# A minibinder against a universal stress family protein

The target is a universal stress family protein from Latilactobacillus fuchuensis, possibly a single domain of it, and the binder is a 63-residue miniprotein. All structures and binding outcomes here are computed, not measured.

Target sequence: MIMNYQHILVGIDGSKAADRAFERAIAVAKGNQATLDIAQIIPDGDFAVSAVGLSANLIAHEKTIIQAKLAEKVEYAQQQGVRNVNSILKFSTPRQELTKTIPEARNTDLIILGTSGQGAIDRFVLGSVAQYASTHAKIDVLLVR

Starting binder: PIYDVILRGRNKNGRRVAFEIRGSEADLEAAIRQLKALGAIDEEDIEDASPEARELVRRVLAE

In silico complex, binder last:
């Protein structure tokens, strides 16, 4: 499994599959002494819907909460032994960010994703982001169920 | 029974794609079919210690 990777990107979204992918990414990064980038990409549509009718102060508060939860994951990964851990929070298109934009910027050589995402409503083996990554990524992909 | 299997394939850009699957027979079959649809899964690329899982993979790939 571990294939001598040096720059690992893991996508998270709060789902159980993403949590399992995160734990797996820690193990891979640790075993390869690799950099681990932990990315949470909030789809613009989801954030806009949540923000309807909210004041600027409440919107800023929601972003602060998301950032704090992401920082907890960085700290956890560091405590587990990953020496170089970074976080990335973006409000954008998850499939594009995780398969192209971030990998190009970070020199990612492995992306790790959960097989399904938040709110899986039927018996999908692959969620839309995982399926897109598995077919279109220009780097190696590990999907975790 | 619960399977714990690594399935391998390649995407249309030639990059390696691996599926780590812990789940039911149905979950594993669905994953195998998706990798077969990608046209890249090979019996020799399966990393699984269980004879039952290897037999299931062989059966689905023969479909």
């Amino acid at each position: 499994m571990i294939m001598n990777y040096q720059h690992i990107l893991v996508g998270i979204d709060g789902s159980k599959a993403a949590d399992r992918a995160f734990e797996r990414a820690i193990a891979v990064a640790k075993g390869n002494q690799a950099t681990l980038d932990i990315a949470q990409i909030i789809p613009d549509g989801d954030f806009a819907v949540s923000a309807v009718g909210l004041s600027a102060n409440l919107i800023a508060h929601e972003k602060t909460i998301i950032q704090a939860k992401l920082a907890e994951k960085v700290e956890y990964a560091q405590q587990q032994g990953v020496r170089n851990v970074n976080s990335i929070l973006k409000f954008s298109t998850p499939r594009q960010e995780l398969t192209k934009t971030i990998p190009e910027a970070r020199n990612t050589d492995l992306i790790i994703l959960g097989t399904s995402g938040q709110g899986a409503i039927d018996r999908f083996v692959l969620g839309s982001v995982a399926q897109y990554a598995s077919t279109h990524a220009k780097i190696d992909v590990l999907l975790v169920r | 029974p619960i399977y714990d299997v690594i399935l391998r394939g390649r995407n249309k850009n030639g990059r390696r794609v691996a599926f780590e699957i812990r789940g039911s027979e149905a979950d594993l079959e669905a994953a195998i079919r998706q990798l077969k649809a990608l046209g890249a899964i090979d019996e020799e690329d399966i990393e699984d210690a269980s004879p039952e899982a290897r037999e299931l993979v062989r059966r689905v790939l023969a479909e």

The binder's second strand pairs with the target's C-terminal segment, R16, A18 and E20 making backbone hydrogen bonds to target V141, L143 and R145. Between them, binder V17 rests on target S134 and V141, and binder F19 on target L126 and L143. Binder N11, K12 and N13 meet target residues T135 to A137, while Q34, on the binder's first helix, lies against target L126. Salt bridges join binder R15 and R16 to target D140, binder E20 to target R24, and binder D27 to target R145.

## Trial 1: A40V

The predicted effect of A40V on binding is favorable. Alanine in this binder loop has no consistent partner, whereas valine reaches target T135, and binder L38 now meets that threonine too. The larger side chain probably extends the nonpolar contact with the target helix. This variant becomes the parent, the design on which further substitutions are made.

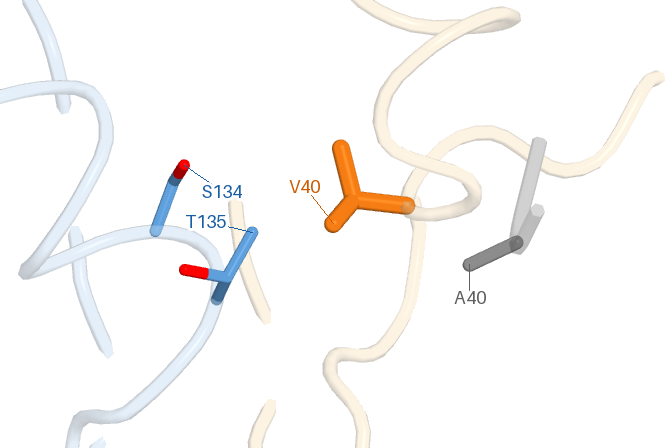
A40V beside target S134 and T135, with the old binder laid onto the new pose, the old side chain gray, the new one orange and target residues blue. Here and below, any dashes link polar atoms that lie close in one sampled model; some don't hold up in repeat predictions, and the text doesn't count them.

## Trial 2: F19P

With F19P in place, the binder is predicted to underperform the parent. Phenylalanine covers target L126 and L143, but proline only grazes L143. Binder K12 also loses target H136, and binder V17 loses target V141. Proline offers less hydrophobic surface and fits poorly within a strand, either of which could explain the setback.

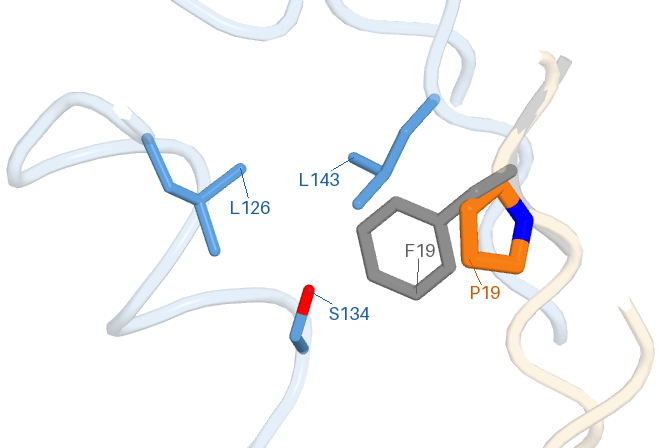
F19P with target L126, S134 and L143.

## Trial 3: A18S/E20T/R22M/A30I

For A18S/E20T/R22M/A30I, computed affinity falls far below the parent's. In the parent, binder A18, E20 and R22 hydrogen-bond through their backbones to the target's terminal segment, E20 pairs with target R24, and A30 touches target F124. The variant cannot be placed reliably, so its contacts are unknown. Losing the E20 charge may contribute, but the four substitutions cannot be separated.

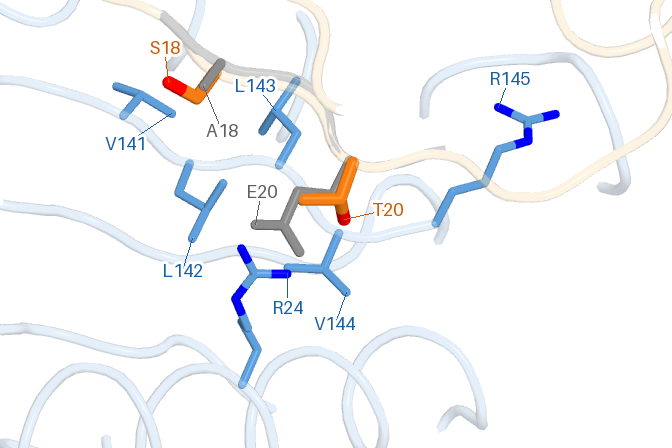
E20T and A18S with target R24 and V141 through R145.

## Trial 4: R16K

Next to the parent, the R16K variant is predicted to bind about equally well. Lysine keeps this strand position's backbone hydrogen bonds to target D140 and V141 and adds some packing against D140. Preserving both the charge and the main-chain pairing seems a sufficient explanation. The parent retains arginine.

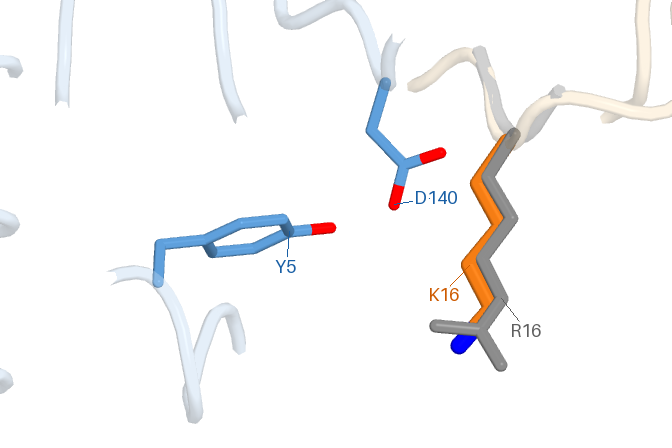
R16K beside target Y5 and D140.

## Trial 5: R16L/A18T/F19W/E20A

R16L/A18T/F19W/E20A makes predicted binding much weaker. All four sit in the binder's pairing strand, where the parent bonds to the backbone of target V141, L143 and R145 and lays F19 over target L126 and L143. No dependable bound arrangement emerges for the variant. Two charges disappear, including the partner of target R24, but no single substitution can be blamed.

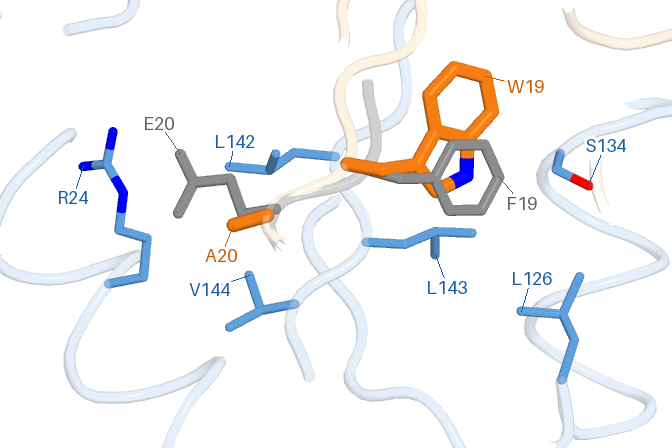
E20A and F19W, laid onto the earlier design's pose, near target R24, L126, L142 and L143.

## Trial 6: F19W/R22D/D27E/D42S

The computed effect of F19W/R22D/D27E/D42S is favorable. Tryptophan keeps target L126 and L143 and also reaches T115 and F124. On the binder helix, position 27 trades its salt bridge with target R145 for packing on F124, which binder A31 and Q34 no longer touch. Binder D22 preserves a backbone bond to target R145, loop residue 42 still has no regular partner, and binder N11 gains a hydrogen bond to the target S134 backbone.

Broader coverage of the hydrophobic patch is a plausible cause, though the credit belongs to the set. All four substitutions are carried forward.

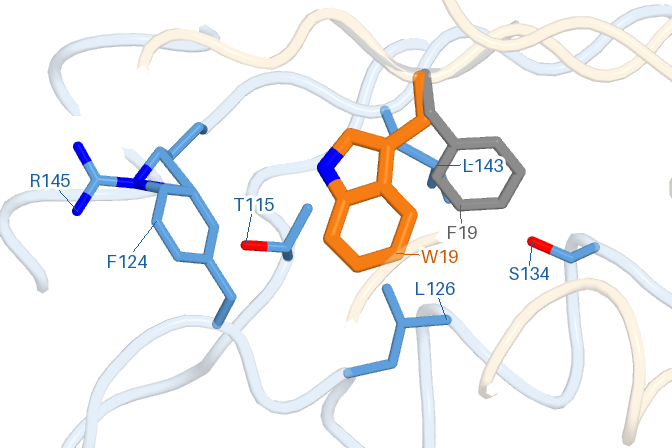
F19W among target T115, F124, L126 and L143.

## Trial 7: R8E/N11W/N13L/Q34K

With R8E/N11W/N13L/Q34K in place, the binder falls far short of the parent in predicted binding. The parent's N11 and N13 hydrogen-bond to target backbone at S134, H136 and A137, and its Q34 does so at F124 and L126. The variant docks differently: W11 and L13 have no lasting contacts, K34 forms a salt bridge with target D140, and E8 bonds to D140 through its backbone while bringing a like charge close. The three lost amides may have helped set the original orientation.

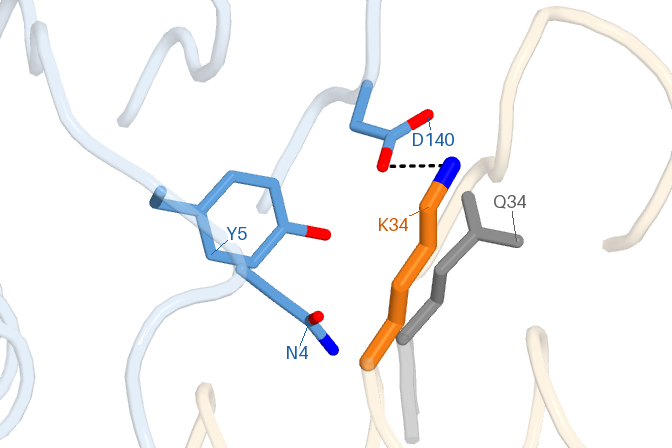
Q34K with target N4, Y5 and D140, the old binder laid onto the new pose.

## Trial 8: K12Q/A18G/E27K/L38F

Compared with the parent, K12Q/A18G/E27K/L38F is expected to bind much worse. Binder Q12 keeps target T135 but loses lysine's packing and hydrogen bond with H136. Binder position 38 shifts from target Q131 and T135 to Q131 and L126, while W19 loses target L126 and T115. Binder G18 preserves the strand pairing, and K27 still meets target F124. Competition between the binder's aromatic rings, the lost loop bond and a more flexible strand could all contribute.

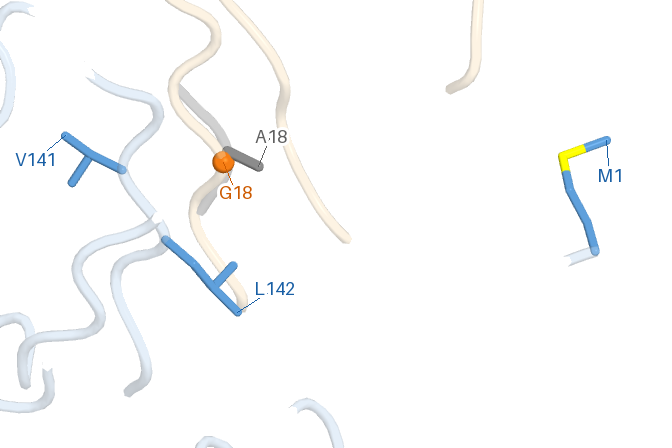
A18G with target M1, V141 and L142.

## Trial 9: E27A

E27A makes modelled binding weaker. Glutamate on the binder helix lies against target F124, which alanine scarcely reaches. With no other contact changing, the lost reach is a likely cause: glutamate's methylenes can pack against a ring. Its negative charge may also suit the neighborhood of target R145.

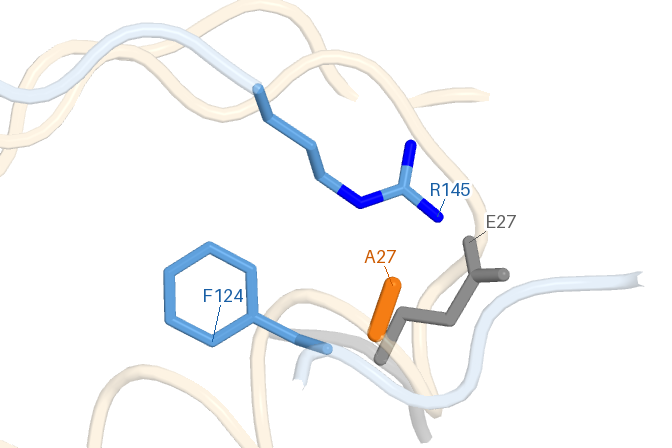
E27A beside target F124 and R145.

## Trial 10: W19L

W19L has a favorable effect on predicted binding. Leucine holds target F124 and L143 but gives up T115 and L126. The binder helix adjusts as well: A31 and Q34 regain target F124, Q34 stops packing on V125 and L126, and E27 leaves F124 and pairs with target R145.

A compact hydrophobic residue may let helix and strand settle together around F124, with fit mattering more than reach. This variant becomes the parent.

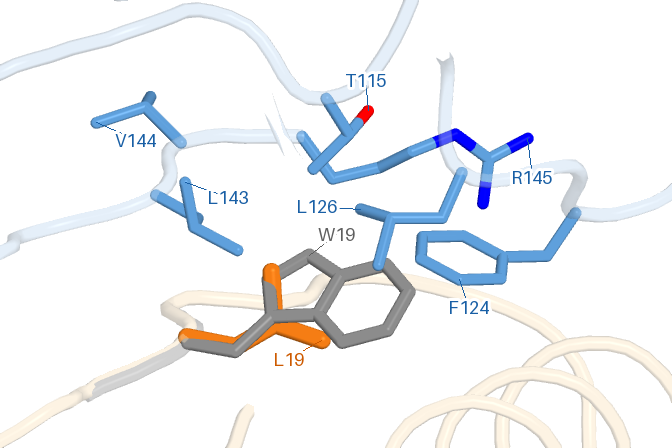
W19L among target T115, F124, L126, L143 and R145.

## Trial 11: R15L

With R15L in place, the binder is predicted to underperform the parent by a wide margin. Leucine, early in the binder's second strand, still lies against target K138 and I139 but loses arginine's hydrogen bond to the K138 backbone. It also removes a positive charge near target D140. Packing alone apparently cannot replace these polar interactions.

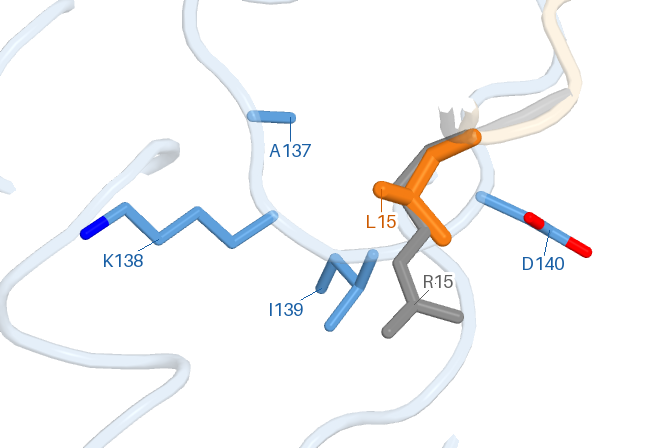
R15L with target A137, K138, I139 and D140.

## Trial 12: V17Y

For V17Y, computed affinity drops sharply relative to the parent. Valine fits against target S134 and V141, while tyrosine keeps only V141. Binder N11 loses its bond to target S134, and binder K12 loses packing on H136 while gaining a backbone bond to T135. The ring is probably too bulky for this spot between the target's helix and strand, disturbing the adjacent binder turn.

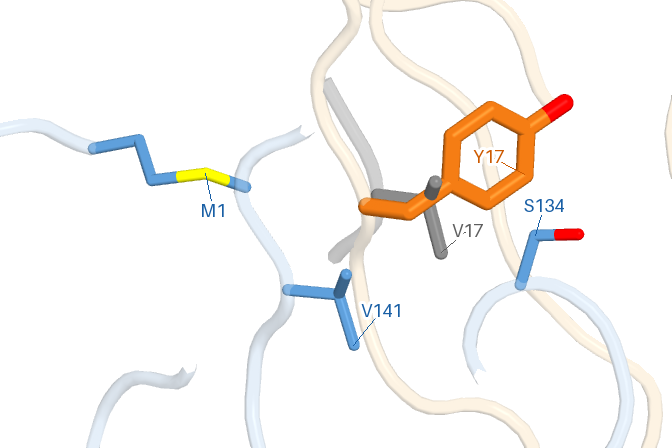
V17Y with target M1, S134 and V141.

## Trial 13: E20L

Next to the parent, the E20L variant binds far worse in the prediction. Leucine preserves the packing on target R24 and L142 and the backbone bonds to L143 and R145. What disappears is the salt bridge to R24, and a new one between binder R15 and target D140 does not compensate. This single substitution points to the carboxylate as the valuable feature, consistent with trials 3 and 5, which also remove it.

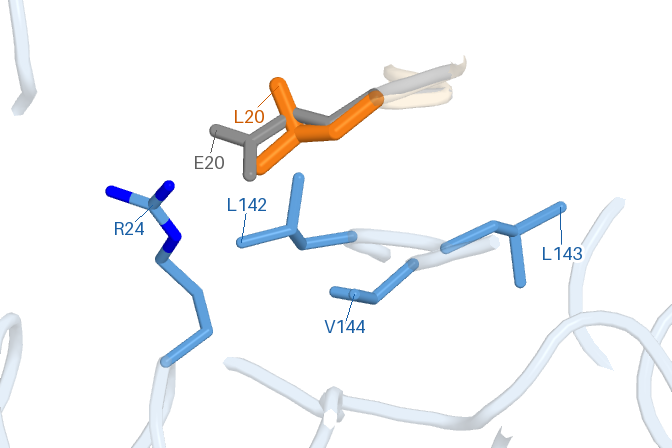
E20L with target R24, L142, L143 and V144.

## Trial 14: L19H/E27K/A30V/V40R

L19H/E27K/A30V/V40R greatly weakens predicted binding. Binder H19 keeps target L143 and adds T115 and a hydrogen bond to R145, but both it and binder I21 lose F124. Binder K27 forfeits the R145 salt bridge and approaches the like-charged target R20. Binder V30 packs against target F124, and position 40 moves from target S134 to hydrogen-bond with T135.

Binder N11 and R15 lose their bonds to target S134 and K138, although R15 gains a salt bridge to D140. Charge reversal and added polarity in the hydrophobic patch are reasonable suspects, neither isolated here.

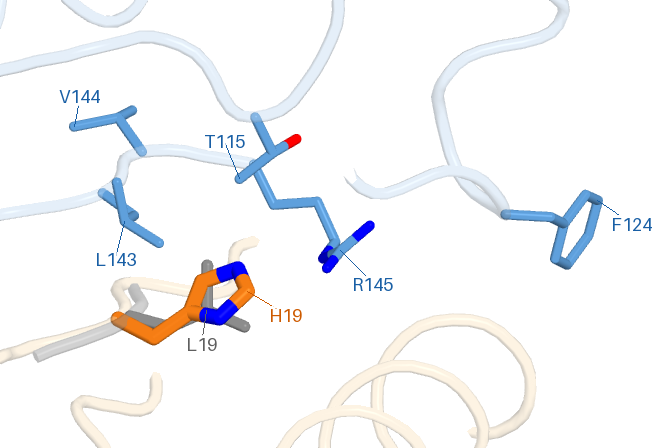
L19H among target T115, F124, L143 and R145.

## Trial 15: K12H/R15I/E27W/L35S

The modelled effect of K12H/R15I/E27W/L35S is strongly unfavorable. In the parent, K12 and R15 hydrogen-bond to target H136 and K138, E27 pairs with target R145, and L35 just brushes target L126. The variant's placement is too uncertain for contacts to explain the result, though replacing R15 with a hydrophobic residue echoes trial 11.

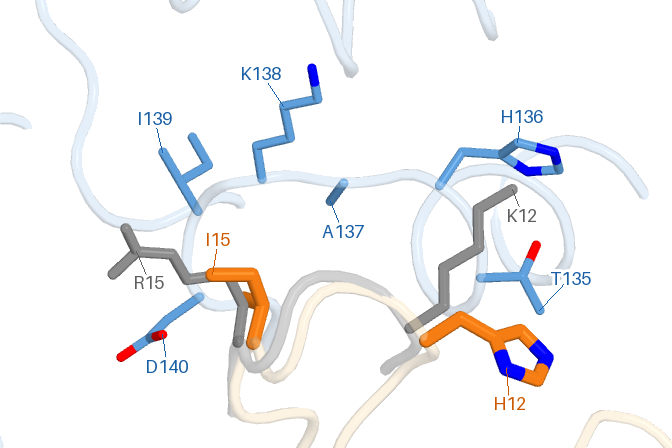
R15I and K12H with target T135 through D140.

## Trial 16: I21V/E27R/A30P/Q34E

Carrying I21V/E27R/A30P/Q34E, the binder is predicted to trail far behind the parent. Binder positions 19, 21, 30 and 34 all lose touch with target F124. Binder E34 rests on target L126 without glutamine's bonds to the backbone, and R27 contacts target R145 with a like charge in place of a salt bridge. Binder R15 swaps its K138 hydrogen bond for a salt bridge to target D140, and R16 gains a bond to target Y5. Uncovering F124, charge repulsion and a proline in the helix may each play a part.

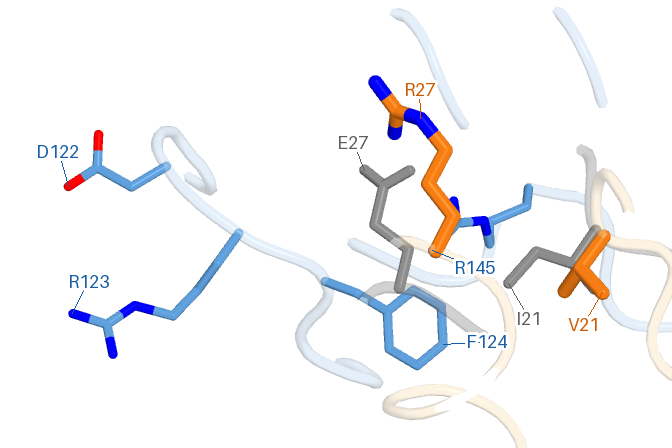
E27R and I21V with target D122, R123, F124 and R145.

## What this target wants from a binder

The best design is the one from trial 10, carrying F19L/R22D/D27E/A40V/D42S relative to the start. It is predicted to bind far better than the starting design, with a confidently modelled interface.

Final binder: PIYDVILRGRNKNGRRVALEIDGSEAELEAAIRQLKALGVISEEDIEDASPEARELVRRVLAE

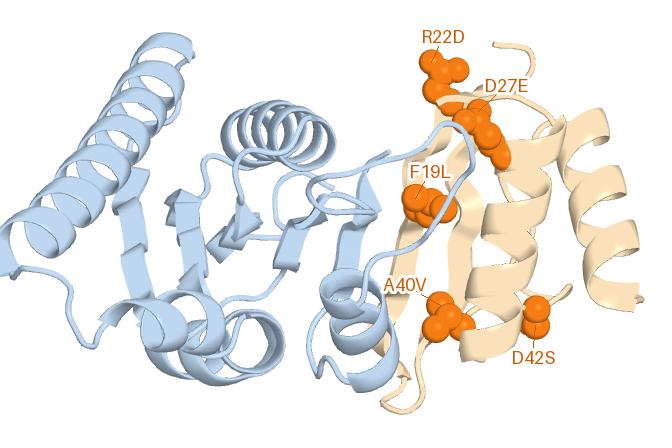
The final complex, with the target pale blue, the binder pale orange and side chains that differ from the start as orange spheres.

The predictions favor a binder strand paired with target V141 to R145 through the backbones of positions 16, 18 and 20. Along it, they prefer arginine at 15 for the target K138 backbone, a small valine at 17, a compact leucine at 19 and glutamate at 20 opposite target R24. Position 16 accepts arginine or lysine.

Around that strand, they favor valine at 40 against the target helix and glutamate at 27 near target F124 and R145. The best design also covers F124 with binder I21, A31 and Q34 and keeps hydrogen-bonding side chains at 11, 12, 13 and 34, though none of these is tested alone, and neither are D22 and S42.

The predictions disfavor proline at 19, a large ring at 17, alanine at 27 and hydrophobic replacements for the charges at 15 and 20. Positive charge at 27 also looks unfavorable, although that evidence comes only from combined substitutions.